Scientist: The target is a bacterial DUF2442 domain-containing protein, and the binder is a nanobody.

Target: MYKIIDVKAADDYKLIVTFENGVIKEYDIKQKLNEWPFELLKNKAYFRAVKVDVGGYGISWNSDIDLSEYELWNNGKSISLA

Starting nanobody: AVQLQASGGGFVQPGGSLRLSCAASGFTSSIRQMGWFRQAPGKEREFVSAINWYSGTPYYADSVKGRFTISRDNSKNTVYLQMNSLRAEDTATYYCAASSRRFYSEEFVDYWGQGTQVTVSS

Backbone model:
């Protein structure tokens, strides 16, 4: 398992996630926006406030809204940044 | 106080499957995460899996990824651990854990259940 070292909210409800091995994944959260508690992230200011959890095991917006490194790794799309 | 009742342990051959259950009762409104640790004789208790009580987000130790699946039933305050493709090294006492915090090691666990034995042997 590679820990998460950075996360950024991008346009169109995308997350740009950087792992400690240098891999960068783009994760589309739109499919979760129809489910509680993730529907709160439809507020774009709130969506942009995402942070990496201590220890790099996941990312979160609050204690109730989170995604694991497992989810982001398995369902994210590998990308390259310029 | 929170009480945790674990069940579903047993004896199984390598490659087999078991499903563990853990029901929470008492003051459960403080729980943010539930999950499982395990301890083999002579070894330290180690993290296996956890699930966020509200988001349903699952977390797994590397040693069990792809083989174990954690889930929960909100209506029953119960978490489940589906253990597939079991190996001899999965033999351990499995402990249900709950916390008001997210946990990745035993120091962050607030409540422990009784252990349930899982034995994988040919």
């Amino acid at each position: 398992m590679y820990k998460i070292i950075d996360v950024k909210a991008a346009d169109d409800y995308k997350l740009i996630v950087t792992f400690e091995n240098g891999v960068i994944k783009e994760y589309d959260i739109k499919q979760k926006l129809n489910e509680w508690p993730f529907e709160l992230l439809k507020n774009k200011a709130y969506f942009r406030a995402v942070k990496v959890d201590v220890g790099g095991y996941g990312i979160s917006w609050n204690s109730d809204i989170d995604l694991s490194e497992y989810e982001l790794w398995n369902n994210g799309k590998s990308i390259s940044l310029a | 106080a929170v009480q945790l009742q674990a069940s579903g342990g047993g004896f199984v051959q390598p490659g087999g499957s078991l499903r563990l259950s853990c029901a929470a009762s008492g003051f459960t409104s403080s729980i943010r995460q539930m999950g499982w640790f395990r301890q083999a004789p002579g070894k330290e208790r180690e993290f296996v899996s956890a699930i966020n009580w509200y988001s349903g987000t699952p977390y797994y130790a590397d040693s069990v990824k792809g083989r174990f699946t954690i889930s929960r039933d909100n209506s029953k305050n119960t978490v489940y651990l589906q253990m597939n493709s079991l190996r001899a090294e999965d033999t351990a006492t499995y402990y249900c854990a709950a916390s008001s915090r997210r946990f990745y090691s035993e120091e962050f666990v607030d409540y422990w259940g009784q252990g349930t034995q899982v034995t994988v042997s040919s």

What is the site like?

Colleague: It centres on the target's strand residue D66, with acidic D53 and D64 and aromatic W36, F38 and Y57 around it. Numbering is sequential along each chain, not by antibody convention. All structures and outcomes here are computed, not measured.

Scientist: Call the best design so far the parent. What do the nanobody changes R32L and N52F do?

Colleague: Predicted affinity decreases sharply. In the parent, CDR1's R32 forms a salt bridge with target D64, while CDR2's N52 hydrogen-bonds to target D66 and the S63 backbone. Hydrophobic side chains cannot supply those bonds, which may be why no reliable binding arrangement emerges.

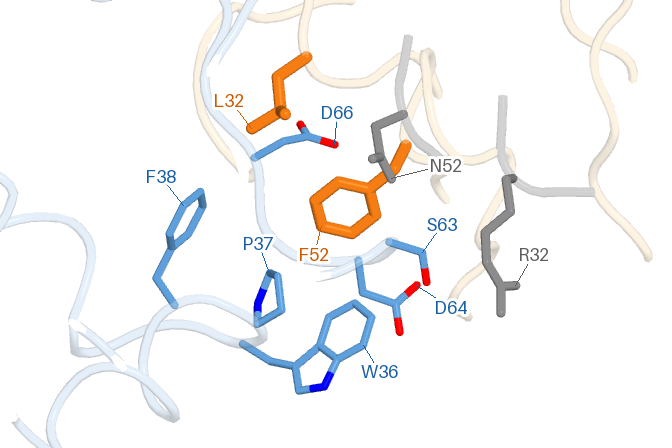
R32L and N52F near target S63, D64 and D66, with old side chains gray, new ones orange and target residues blue. Here and below, any dashes link polar atoms that lie close in one sampled model; the text goes by what most predictions agree on, which may be fewer bonds.

Scientist: What about Q33S with T57G?

Colleague: The modelled interface deteriorates greatly, leaving the nanobody's placement uncertain. Its Q33 has no lasting target contact, but T57 hydrogen-bonds to the side chain and backbone of target D66. Glycine lacks the hydroxyl and may also loosen the loop.

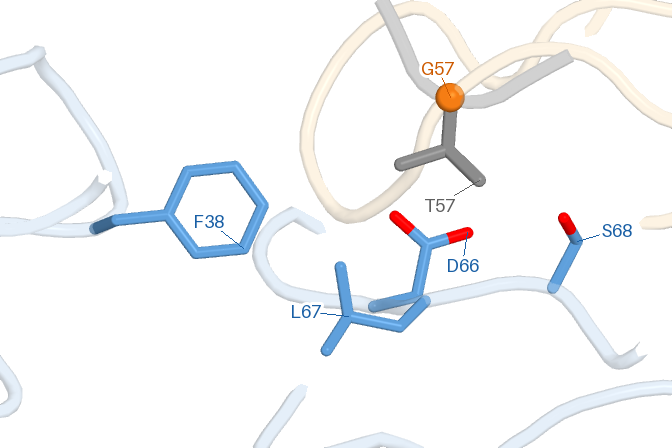
T57G overlaid on the parent's pose, beside target D66, L67 and S68.

Scientist: And S55K with Y59G?

Colleague: That pair is expected to reduce affinity severely. Binder S55 and Y59 both hydrogen-bond to target D66, and S55 rests against target P37 and F38. The variant has no dependable pose, plausibly because both hydroxyls are gone.

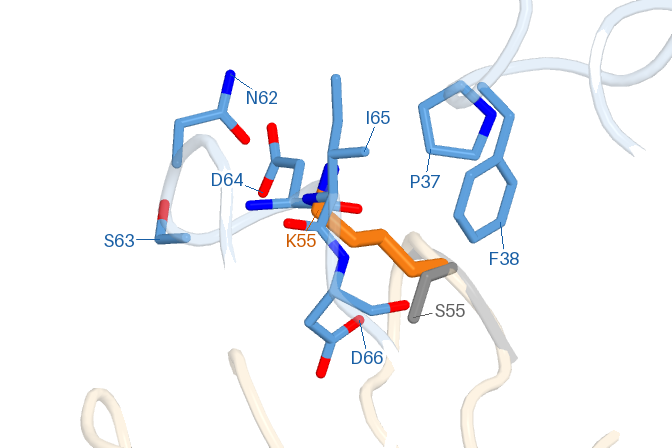
S55K overlaid on the parent's pose, near target P37, F38 and D66.

Scientist: How do Y54K and T57S fare?

Colleague: The modelled interface improves, and this variant becomes the parent. K54 lies against target W36 and D64, as tyrosine does. S57 keeps the bonds to target D66 but no longer touches L67 or S68. Lysine may suit the acidic surroundings, or serine may fit more easily; their effects aren't separated.

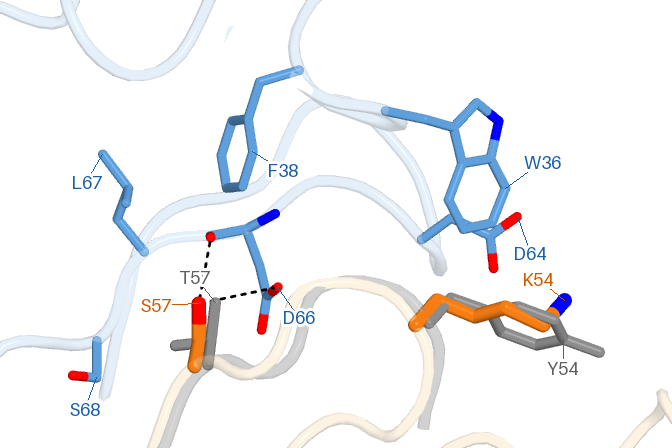
Y54K and T57S with target W36, D64 and D66.

Scientist: From that parent, what about K54L and S55N?

Colleague: Predicted affinity drops steeply, with no convincing complex. Leucine removes the charge beside target D64, and asparagine may be too large where serine sits against target F38 and bonds to D66.

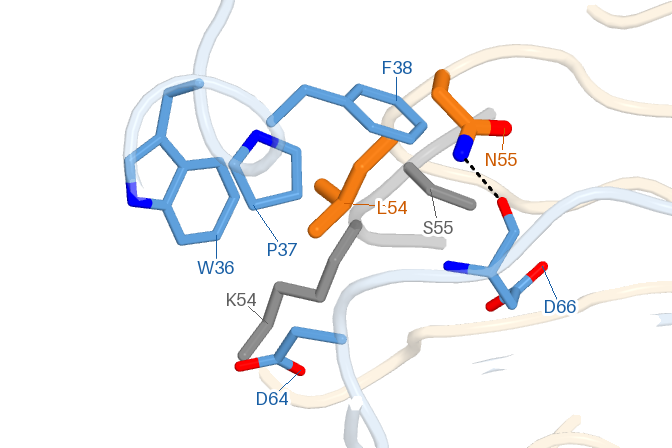
K54L and S55N near target W36, F38, D64 and D66.

Scientist: What happens with R32G and S57R?

Colleague: The modelled interface deteriorates badly, and no clear pose remains. Glycine removes the side chain touching target S63. Arginine complements target D66 in charge, but is probably too long to reproduce serine's close bonds.

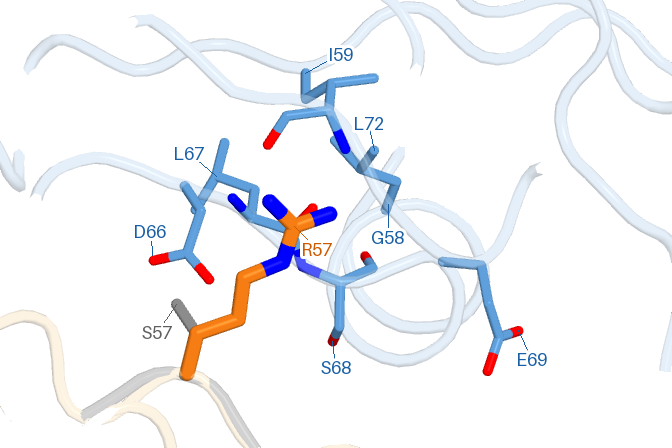
S57R overlaid on the parent's pose, near target D66, L67 and S68.

Scientist: And K54N with S57T?

Colleague: Predicted affinity decreases. N54 adds a hydrogen bond to target D64, and T57 regains packing against target L67 and S68, so the contacts don't explain the decline. More contacts need not make a better design.

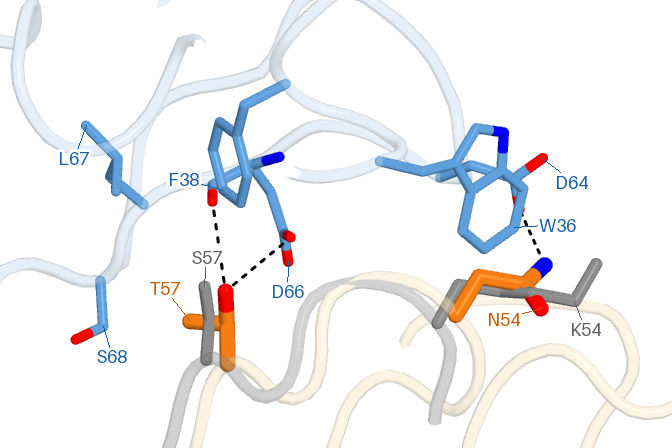
K54N and S57T beside target W36, D64, D66 and L67.

Scientist: How about S55R with R102P?

Colleague: They are expected to reduce affinity greatly. CDR3's R102 forms salt bridges with target D53 and D66, which proline cannot do, and arginine at binder position 55 may crowd target F38. The variant cannot be placed reliably.

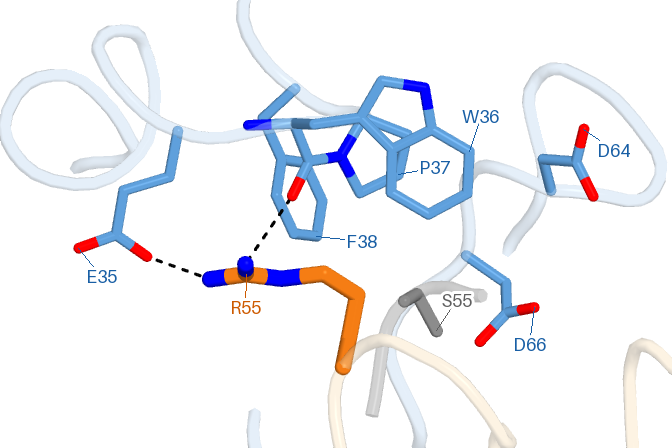
S55R near target P37, F38 and D66.

Scientist: What do Y104W and D110E do?

Colleague: Predicted affinity increases, and both are carried forward. W104 keeps the contact with target Y57 and also reaches D53, while binder R102 gains packing against target S63. The larger ring is a plausible cause, since binder position 110 makes no persistent contact either way, but an indirect contribution from E110 remains possible.

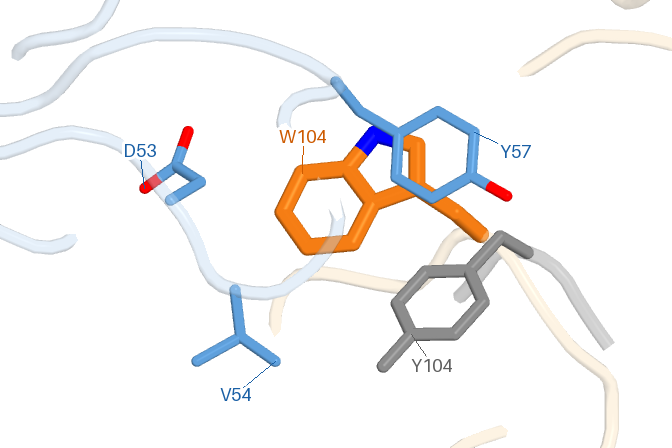
Y104W with target D53, V54 and Y57.

Scientist: On that parent, what about S55Q and Y59N?

Colleague: The modelled interface deteriorates severely, without a trustworthy pose. Both changes replace hydroxyls bonded to target D66. Amides can donate hydrogen bonds too, but their reach here is probably unsuitable.

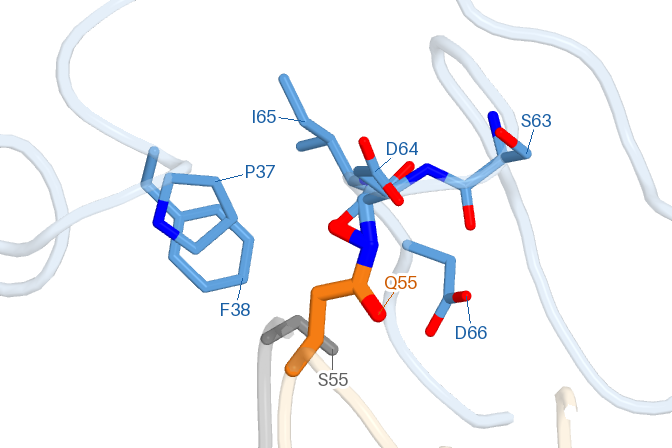
S55Q beside target P37, F38 and D66.

Scientist: And R32E with S57F?

Colleague: Predicted affinity falls a long way, and the binding geometry is unresolved. Glutamate may repel target D64, the salt-bridge partner of binder R32. Phenylalanine puts a bulky ring where serine bonds to target D66.

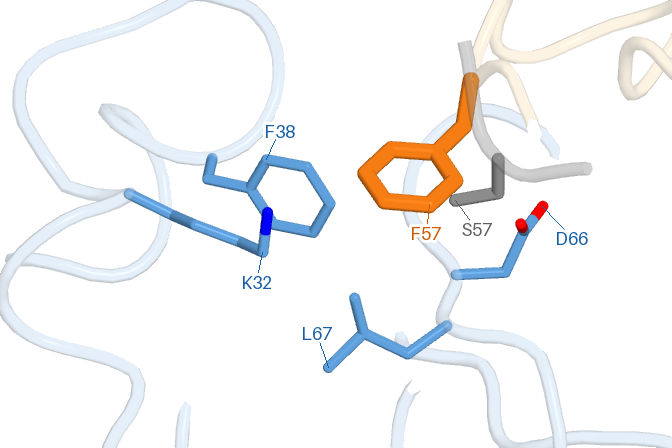
S57F near target F38, D66 and L67.

Scientist: How does S57R fare alongside R102K?

Colleague: A large decrease in affinity is predicted, with no credible pose. The serine hydroxyl facing target D66 is lost. Lysine keeps the charge, but may not span target D53 and D66 as arginine's broad tip does.

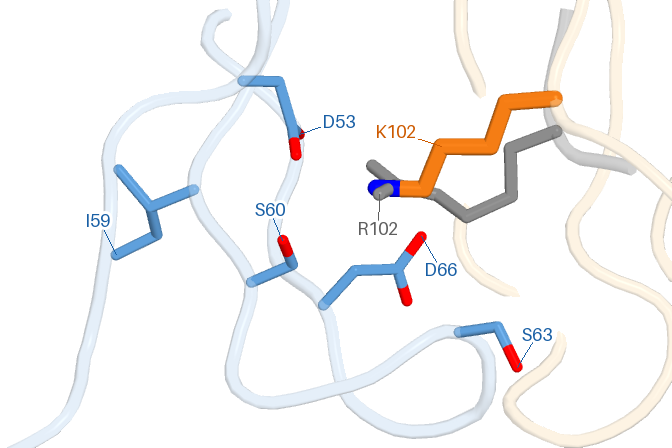
R102K overlaid on the parent's pose, near target D53, S63 and D66.

Scientist: What about R32K and Y59F?

Colleague: The modelled interface deteriorates. K32 preserves the contacts with target S63 and D64. F59 touches target Y57 and S68 but loses the hydrogen bond to D66. Elsewhere, binder K54 gains a salt bridge to target D64, and binder S55 loses contact with target P37. The missing hydroxyl is a likely cause, though it isn't isolated.

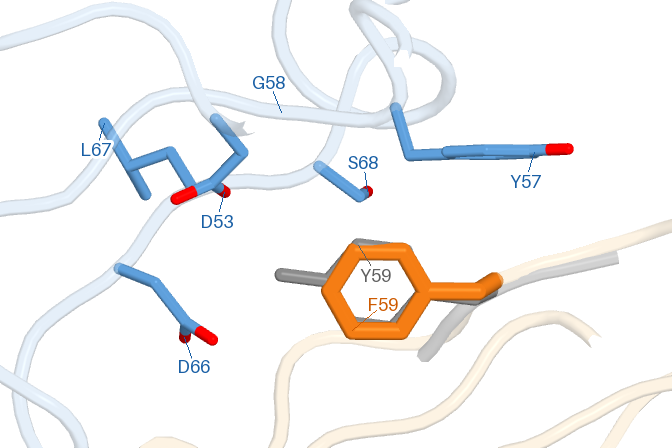
Y59F with target Y57, D66 and S68.

Scientist: And S57G with R102D?

Colleague: These are expected to reduce affinity sharply, and the model finds no reliable fit. Glycine gives up the hydroxyl bonded to target D66, while aspartate brings a like charge toward target D53 and D66, probably repelling them.

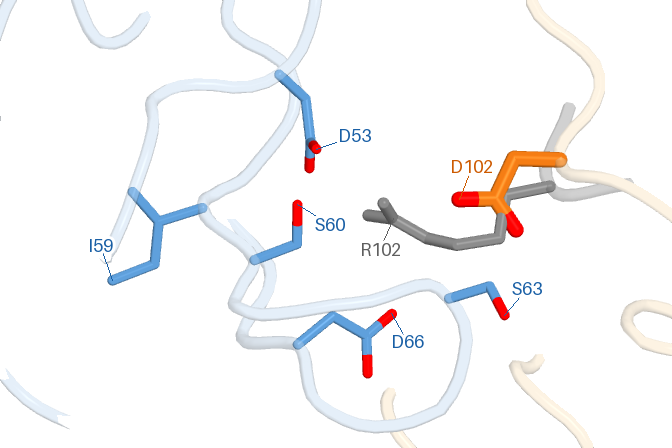
R102D overlaid on the parent's pose, near target D53 and D66.

Scientist: What comes of Y59N and W104Y?

Colleague: Predicted affinity decreases greatly, leaving the pose in doubt. Earlier parents accommodate Y104 against target Y57, so suspicion falls more on N59, which may be too short to reach target D66.

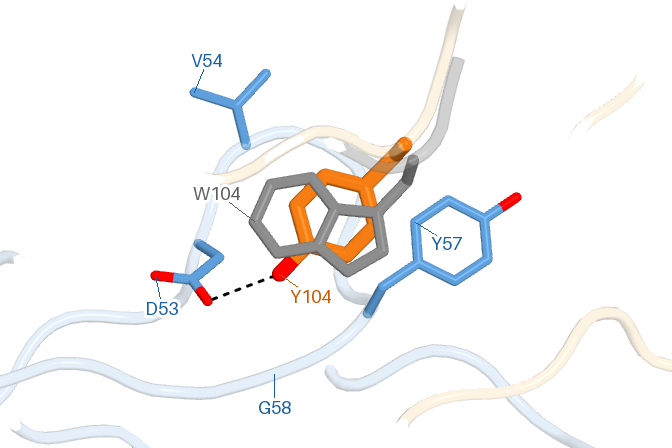
W104Y beside target D53 and Y57.

Scientist: How about N52E with K54N?

Colleague: The modelled interface deteriorates drastically, with no well-defined complex. E52 replaces a hydrogen-bond donor to target D66 with a negative charge, and N54 removes a positive charge near target D64. Both plausibly suit this acidic surface poorly.

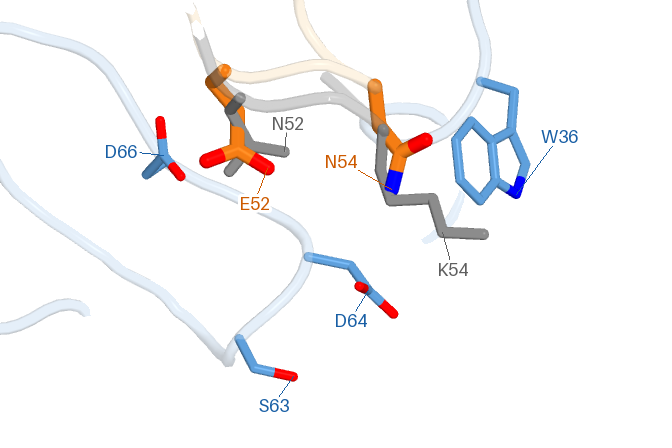
N52E and K54N near target S63, D64 and D66.

Scientist: Which design comes out best overall?

Colleague: The one carrying Y54K, T57S, Y104W and D110E. Its modelled interface improves greatly over the start, though confidence in that interface is moderate.

Final nanobody: AVQLQASGGGFVQPGGSLRLSCAASGFTSSIRQMGWFRQAPGKEREFVSAINWKSGSPYYADSVKGRFTISRDNSKNTVYLQMNSLRAEDTATYYCAASSRRFWSEEFVEYWGQGTQVTVSS

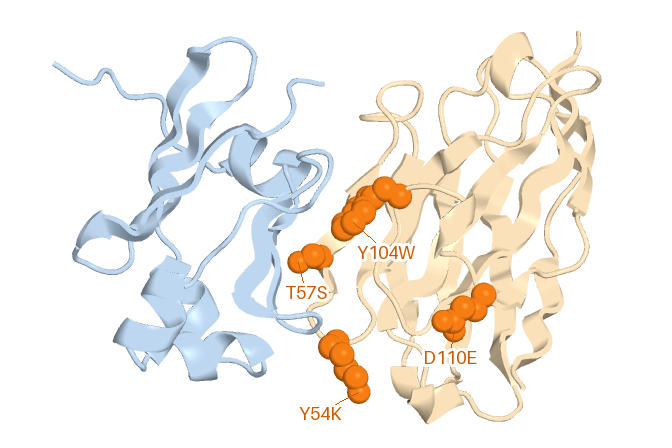
The final complex, with the target pale blue, the binder pale orange and side chains changed from the start as orange spheres.

Scientist: So what does this target want from a binder?

Colleague: The predictions favor surrounding target D66 with hydrogen-bond donors: binder N52, small hydroxyl side chains at 55 and 57, and Y59. They also favor binder R102 bridging target D53 and D66, R32 and K54 near target D64, and a large aromatic at 104 against target Y57. The nanobody's unchanged framework residues Y60, D62 and K65 add contacts around target M1, E69 and Y70.

Because the changes come in pairs, individual preferences are inferences. Still, the predictions argue against bulky side chains at binder positions 55 and 57, acidic ones at 32, 52 and 102, and removing any of the hydroxyls that face target D66.